Mutations in a minibinder against a PIN domain protein

The target is a PIN domain-containing protein from the Parcubacteria group.

Target sequence: MRALVDADFLVALAKEDDSNHQKALVKVAELKDATIFITPFTVSEAVTVLSYKVSQNAARALLTSLRQKNFIELPMDKATIEQADKIFLTRKERGVSWIDRFNAALVKSYRLDCILSFDKFYKKVGIPDLF

Starting binder sequence: MDFEEFARAIRRIMEEHFGEEARLARSNPPELYAYLFFATLRVKGEFGLSDEETRELVLRYREVVREALR

Co-folded model of the target and the binder:
């Protein structure tokens, strides 16, 4: 299974009082034989949130964990960024961020199987979110 | 795999990959949870654990850590 990970999932794992903390832990247990893909945007967002909301030491721990070779970092591909820009500028739906559209574009372009995220947007555009 | 074996494997993986900061994190849940994603994936793979086994063990690990900090 080839999965893209979103920042909200990482924050939920690392922040005990997150409403999705237990759901995230359960999902990690279900990632048998998974290849986990991550982006620099997701790393920076998750680490920044932990630094601000939890502690600097928790953020440092998350960063060093995400830099392990078990995670495949996808590049900030100019073509995918431009695709997300184009979609974002033509859509009027409130509550779908640029990052959501960028992640959806990556799942499609890299033919990934699912996304680890609690955002209901992904299921609406045909991307399994495993929840 | 019984829980004590799982807990030992988690601690070993954390120390092997992250050193003393991970050892110190074992008594500090916010830092522990930040390592737990990586450690759980590695232990599951190394010991060939099922999804159900891993879920039960990681949830129990969380509860033991929470109880130790009360």
């Amino acid at each position: 299974m080839r999965a893209l990970v979103d920042a909200d999932f990482l924050v939920a794992l690392a922040k005990e009082d997150d409403s999705n903390h237990q759901k995230a832990l359960v999902k990690v247990a279900e990632l048998k034989d998974a290849t986990i893909f991550i982006t620099p945007f997701t790393v920076s967002e998750a680490v920044t949130v932990l630094s601000y909301k939890v502690s600097q030491n928790a953020a440092r721990a998350l960063l060093t964990s995400l830099r392990q070779k078990n995670f495949i970092e996808l590049p900030m591909d100019k073509a995918t960024i431009e695709q997300a820009d184009k979609i974002f500028l033509t859509r009027k739906e409130r509550g779908v961020s640029w990052i959501d559209r960028f992640n959806a574009a990556l799942v499609k372009s890299y033919r990934l199987d699912c996304i680890l995220s609690f955002d209901k947007f992904y299921k609406k555009v045909g991307i399994p979110d495993l929840f | 795999m019984d829980f004590e074996e799982f807990a030992r494997a988690i601690r070993r993986i954390m120390e092997e990959h992250f050193g003393e900061e991970a050892r110190l994190a074992r008594s500090n849940p916010p830092e522990l949870y930040a390592y737990l994603f990586f450690a759980t994936l590695r232990v599951k793979g190394e010991f060939g654990l099922s999804d159900e086994e891993t879920r039960e063990l990681v949830l129990r690990y969380r509860e033991v850590v929470r109880e130790a900090l009360r």

All structures and binding effects described here are computed predictions, not experimental measurements.

The first mutant, with the starting binder as template, carries F18S in helix 1, where the phenylalanine rests against target T64, S65 and Q68. For binding to the target, F18S is predicted to be harmful, and it is dropped. The mutant cannot be placed reliably on the target; serine is probably too small to cover the surface that the ring occupies.

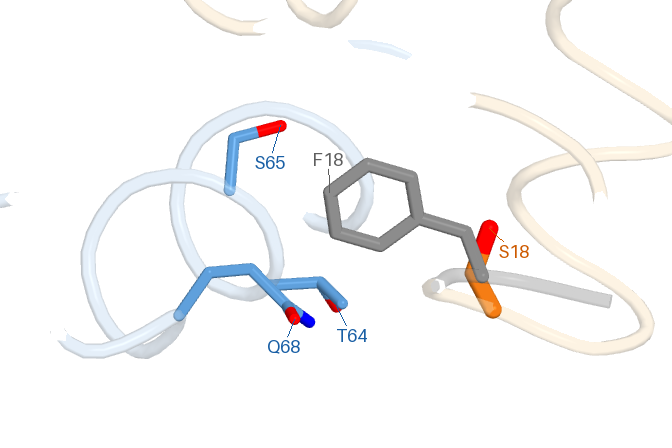
F18S is shown beside target T64, S65 and Q68, with the old side chain gray, the new one orange and target residues blue. In every panel, a dashed line is a polar contact in that particular model; only those that persist from model to model count as bonds in the text.

Y33R, in helix 3, replaces a tyrosine that lies against target A14, E16 and H21 and hydrogen-bonds to E16. Carrying Y33R, the binder forms a weaker predicted interaction than the template, which is retained. The modelled complex is too uncertain to show new contacts, but a flexible, charged chain may be a poor substitute for a flat ring.

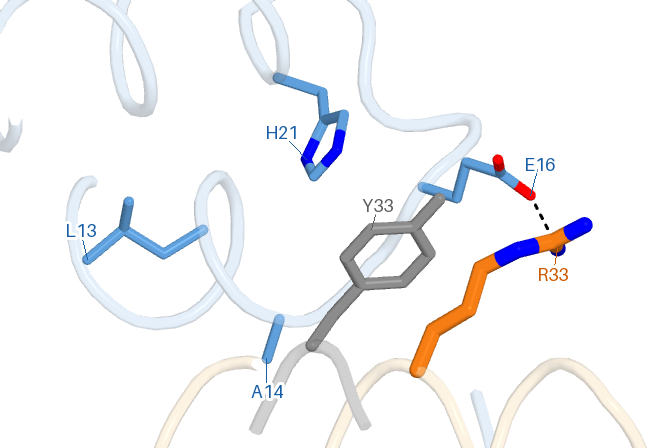
Y33R is shown with target L13, A14, E16 and H21.

R55K, in helix 4, exchanges an arginine touching target V26 for another basic residue. The mutation is computed to be about binding-neutral and is not kept. Lysine also reaches V26, suggesting that the hydrocarbon stem of either side chain serves.

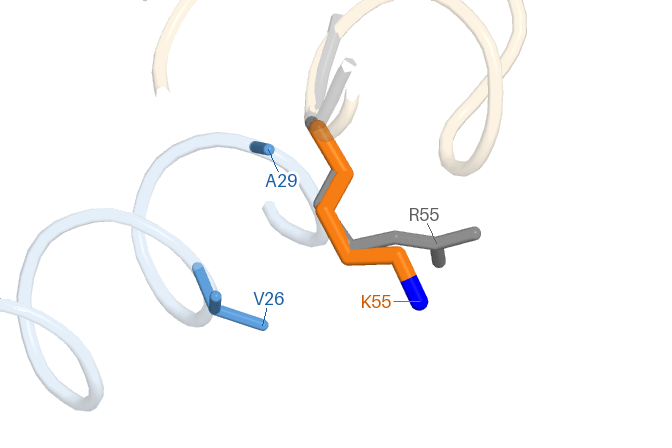
R55K is shown with target V26 and A29.

E31A/R42T alters two positions in helix 3. The glutamate touches and hydrogen-bonds to target N57, while the arginine only grazes target N70. The pair is predicted to render the binder more potent at binding the target, and this mutant becomes the template. The alanine merely brushes target N57, A58 and A61, as the threonine does N70, so the contacts do not explain the gain, and neither mutation can be credited alone.

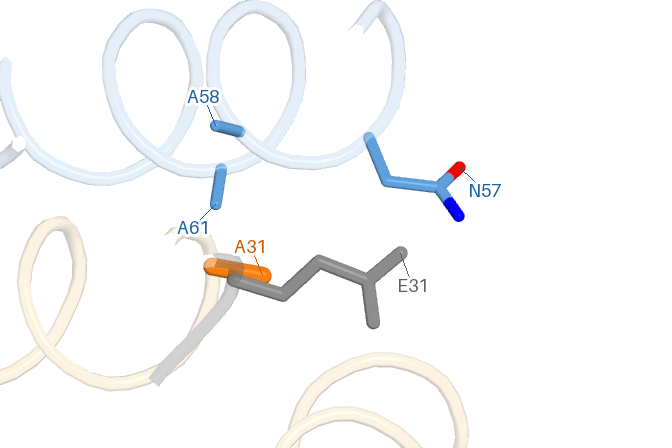
E31A is shown with target N57, A58 and A61.

A31I enlarges that alanine, which is just within reach of target N57, A58 and A61. For predicted binding, A31I is beneficial, and it joins the template. Isoleucine settles against N57, and binder F37 gains contact with target L31, although the backbone of binder A34 loses a hydrogen bond to target S65. The larger nonpolar group plausibly fills space that alanine leaves open.

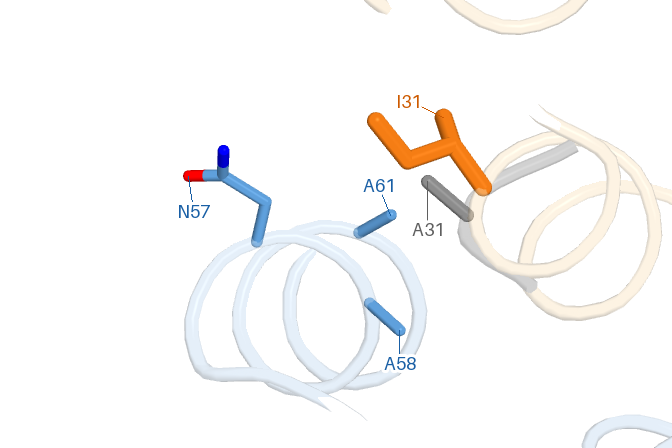
A31I is shown with target N57, A58 and A61.

Y33R is now made in this template, where the tyrosine still lies against target A14, E16 and H21. After Y33R, the computed affinity is far lower, so tyrosine stays. Arginine keeps the A14 and E16 contacts and forms a salt bridge with E16, but loses H21. An added charge pair apparently cannot make up for the fit of the aromatic ring.

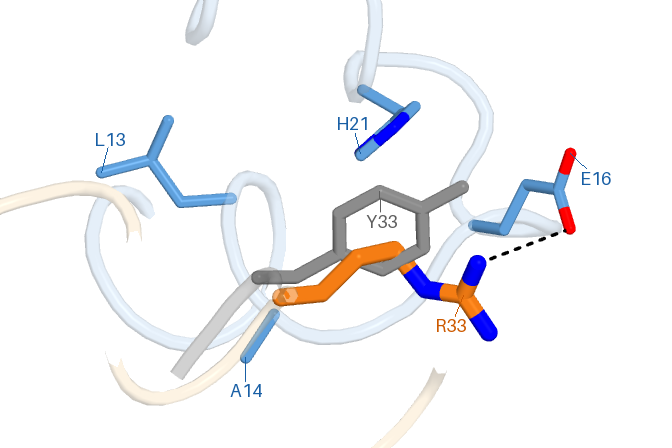
Y33R appears beside target L13, A14, E16 and H21.

I31A/R55K changes the isoleucine lying on target N57 and the arginine that touches target V26 and now pairs with target E30. The combination is expected to harm binding and is set aside. Alanine still meets N57 and lysine V26, but the salt bridge disappears, and binder F37 parts from target L31 while binder A34 regains its hydrogen bond. Since R55K made little difference earlier, reversal of A31I is the likelier cause.

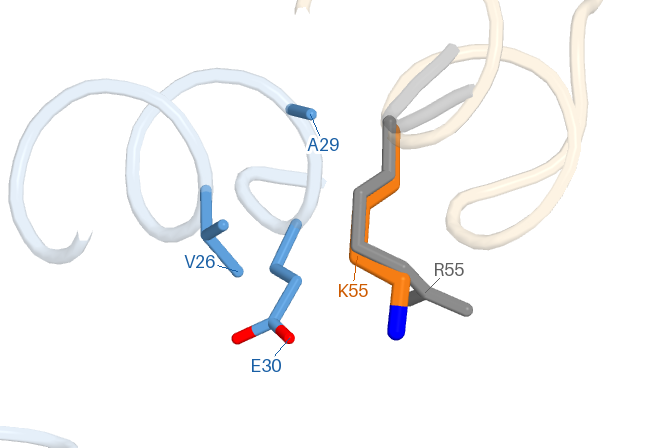
R55K is shown with target V26, A29 and E30.

R55K alone then replaces the same arginine, with its contact to target V26 and salt bridge to E30. Carrying R55K, the binder forms a modelled interaction that roughly matches that of the template, which is unchanged. Lysine keeps only V26. The salt bridge therefore seems to contribute little, which again implicates I31A in the preceding loss.

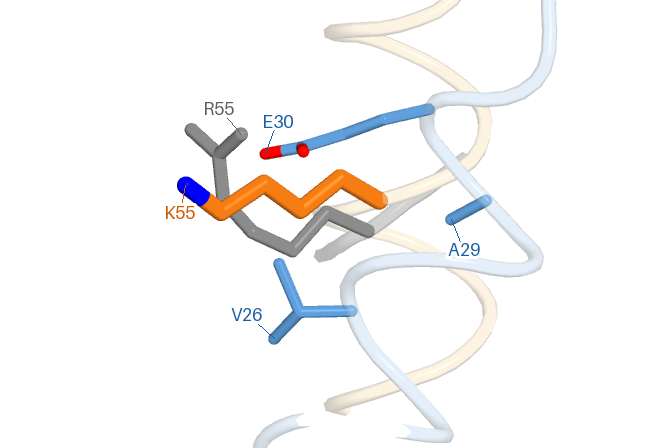
R55K appears beside target V26, A29 and E30.

Y33K puts lysine in place of the tyrosine covering target A14, E16 and H21. It is a large predicted loss for binding and is discarded. No dependable model of the complex emerges. Both basic replacements fare poorly despite the nearby acidic E16, suggesting that this site values a ring above complementary charge.

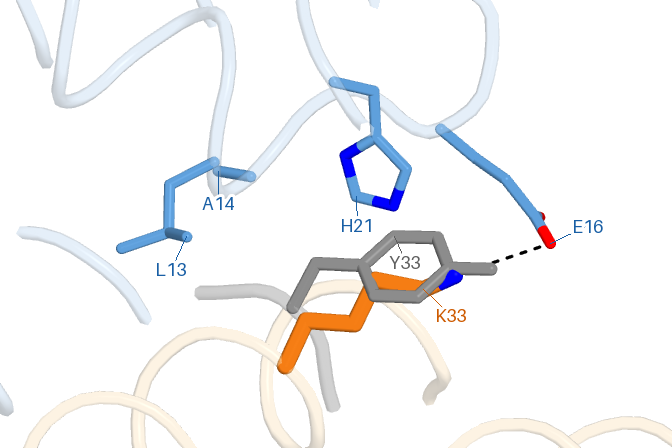
Y33K is shown with target L13, A14, E16 and H21.

V58L lengthens a helix 4 valine that only skims target L25 and A29. By prediction, it leaves the binder about as potent at binding as the template, and valine is retained. Leucine makes fuller contact with L25, but the extra burial is perhaps too modest to matter.

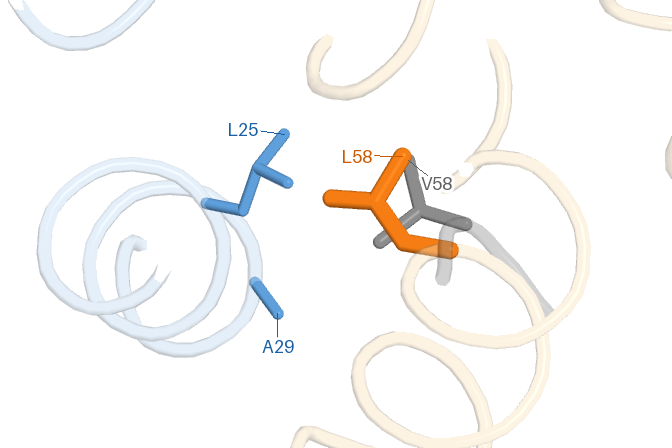
V58L is shown with target L25 and A29.

Y33R/F38P replaces two rings in helix 3, the tyrosine on target A14, E16 and H21 and the phenylalanine on target Q68, N70 and F71. For computed binding, the pair is highly detrimental, and it is not adopted. The mutant's position on the target is uncertain. Y33R alone could account for such a loss, so the result says little about F38P.

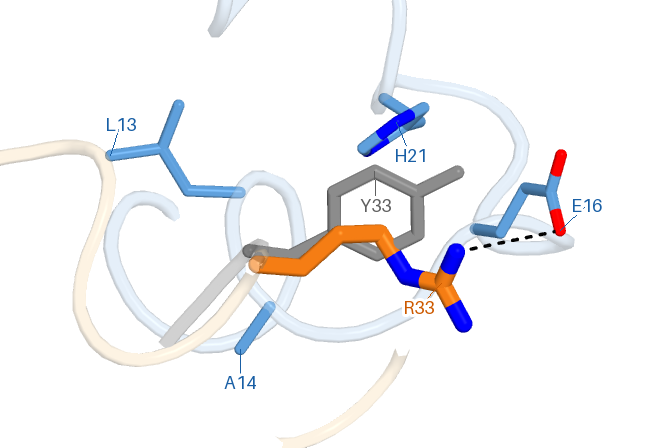
Y33R is drawn with target L13, A14, E16 and H21.

F37R/F38W changes neighbors in helix 3. Binder F37 sits in a hydrophobic pocket of target F9, L10, L13, V28, L31, I36 and F71, while binder F38 meets target Q68, N70 and F71. After these mutations, the expected affinity is much lower, and the template stands. No trustworthy binding geometry is found. Burying a charge in that pocket is probably costly, though the bulkier tryptophan may also contribute.

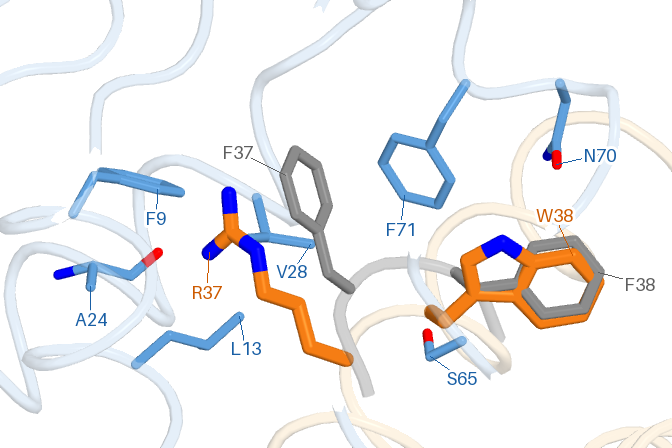
F37R/F38W is overlaid on the template's pose, with target F9, L13, A24, V28, S65, N70 and F71.

F37G removes the side chain from that same target pocket altogether. For binding, it is predicted to be very harmful, and phenylalanine is kept. The new contacts cannot be assigned with confidence. Glycine would leave the pocket empty and may also loosen helix 3, since its flexible backbone disfavors helices.

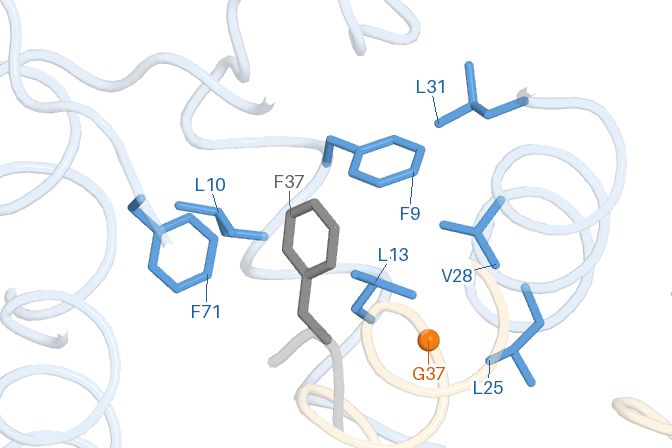
F37G is shown with target F9, L10, L13, L25, V28, L31 and F71.

F38P by itself replaces the ring lying against target Q68, N70 and F71. Carrying F38P, the binder forms a stronger predicted interaction, and the mutant becomes the template. Proline keeps those partners and adds target S65. Binder I31 reaches target A61 and the binder A34 backbone again hydrogen-bonds to S65, although binder R62 no longer lies snugly on target H21. Proline often disrupts helices, but here its compact ring may let helix 3 sit closer. The loss with Y33R/F38P thus probably comes from Y33R.

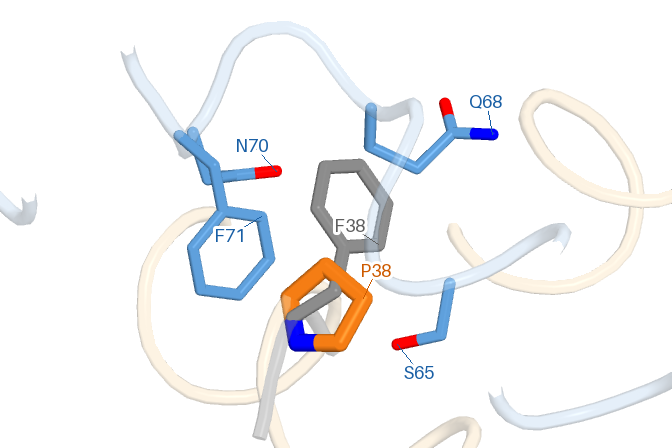
F38P is shown with target S65, Q68, N70 and F71.

R62A shortens a helix 4 arginine that forms a salt bridge with target E16, hydrogen-bonds to H21 and leans on L25. The mutation is a large loss for modelled binding and is rejected. Alanine retains only a glancing contact with L25. Arginine probably suits this site because its charged tip and hydrocarbon stem both find partners.

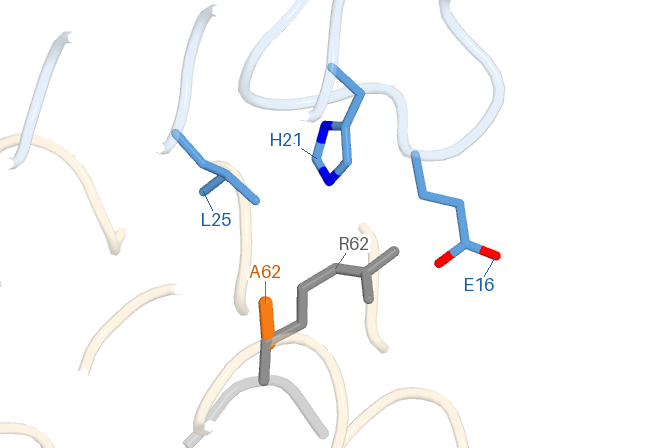
R62A is shown with target E16, H21 and L25.

E21A, in binder helix 2, removes a glutamate that forms a salt bridge with target R60. It is expected to render the binder far less potent at binding, so glutamate remains. Alanine has no lasting contact with the target. This charge pair appears to matter much more than the one made by binder R55.

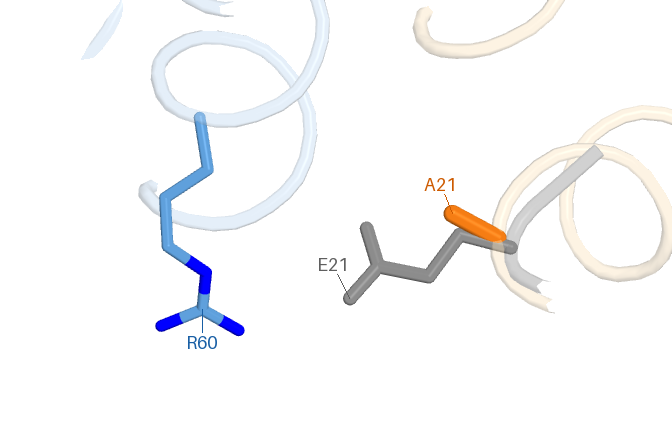
E21A is shown with target R60.

P30G/T40V changes a proline resting on target V54 and a threonine on target V28, both in helix 3. For predicted binding, the pair is strongly detrimental, and neither is kept. Valine still meets V28, but glycine loses V54, and contacts shift elsewhere, with binder I31 leaving target A61 and binder H17 leaving target Q68. Losing proline's contact and rigidity is a plausible cause, although the two effects cannot be separated.

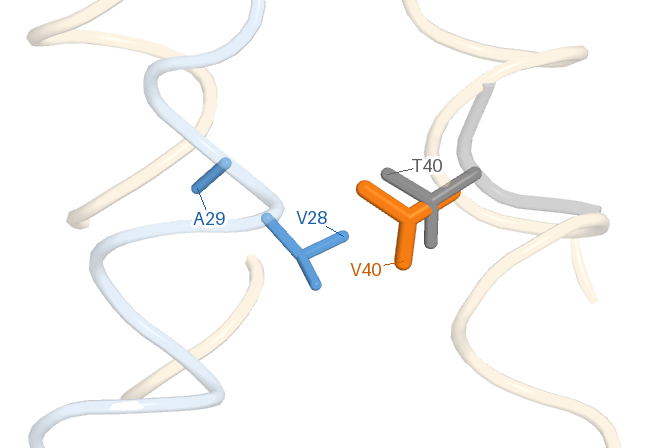
T40V is shown with target V28 and A29.

E21A/N28D replaces the glutamate paired with target R60 and a binder loop asparagine that has no persistent target contact. After E21A/N28D, the computed affinity is far lower, and the template is unchanged. Neither new residue holds on to the target. E21A alone suffices for a large loss, and the new acid in the loop apparently does not replace the missing salt bridge.

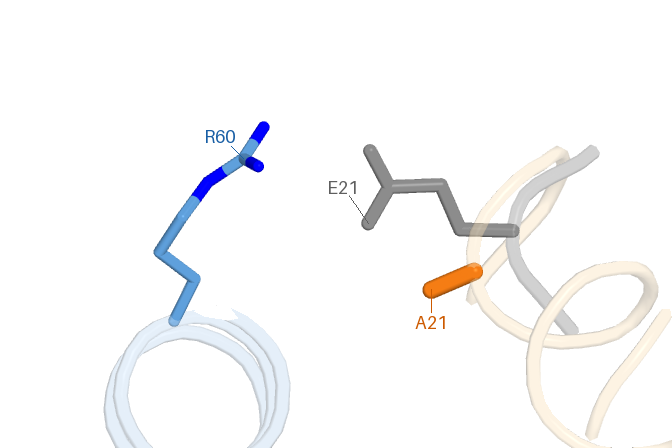
E21A appears beside target R60.

The best design carries E31I/F38P/R42T relative to the start and is predicted to bind far better, with a confidently modelled interface in which binder T42 hydrogen-bonds to target N70.

Final binder sequence: MDFEEFARAIRRIMEEHFGEEARLARSNPPILYAYLFPATLTVKGEFGLSDEETRELVLRYREVVREALR

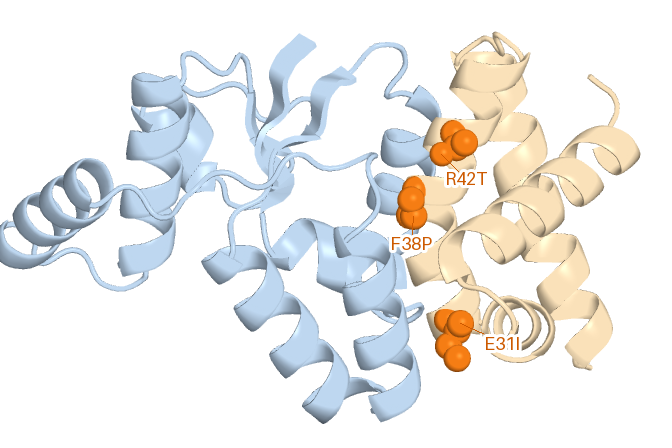
The final complex is shown with the target pale blue, the binder pale orange and the side chains of E31I/F38P/R42T as orange spheres.

The predictions favor a binder that anchors helix 3 with two aromatic residues, F37 in the hydrophobic pocket around target L10, L13, V28 and F71, and Y33 against target A14, E16 and H21. On the same helix they prefer isoleucine to alanine at position 31 and compact proline to phenylalanine at 38. Binder P30, T40 and T42 belong to the favored design, though their individual contributions are unresolved. Around this core, the predictions favor the ring of binder F18 on target T64, S65 and Q68, and salt bridges from binder E21 to target R60 and from binder R62 to target E16.

Lysine at binder position 55 and leucine at 58 are tolerated without predicted gain. The changes to avoid, by these predictions, are trading Y33 for a basic residue, emptying or probably charging the pocket filled by F37, and cutting binder F18, E21 or R62 down to a small side chain.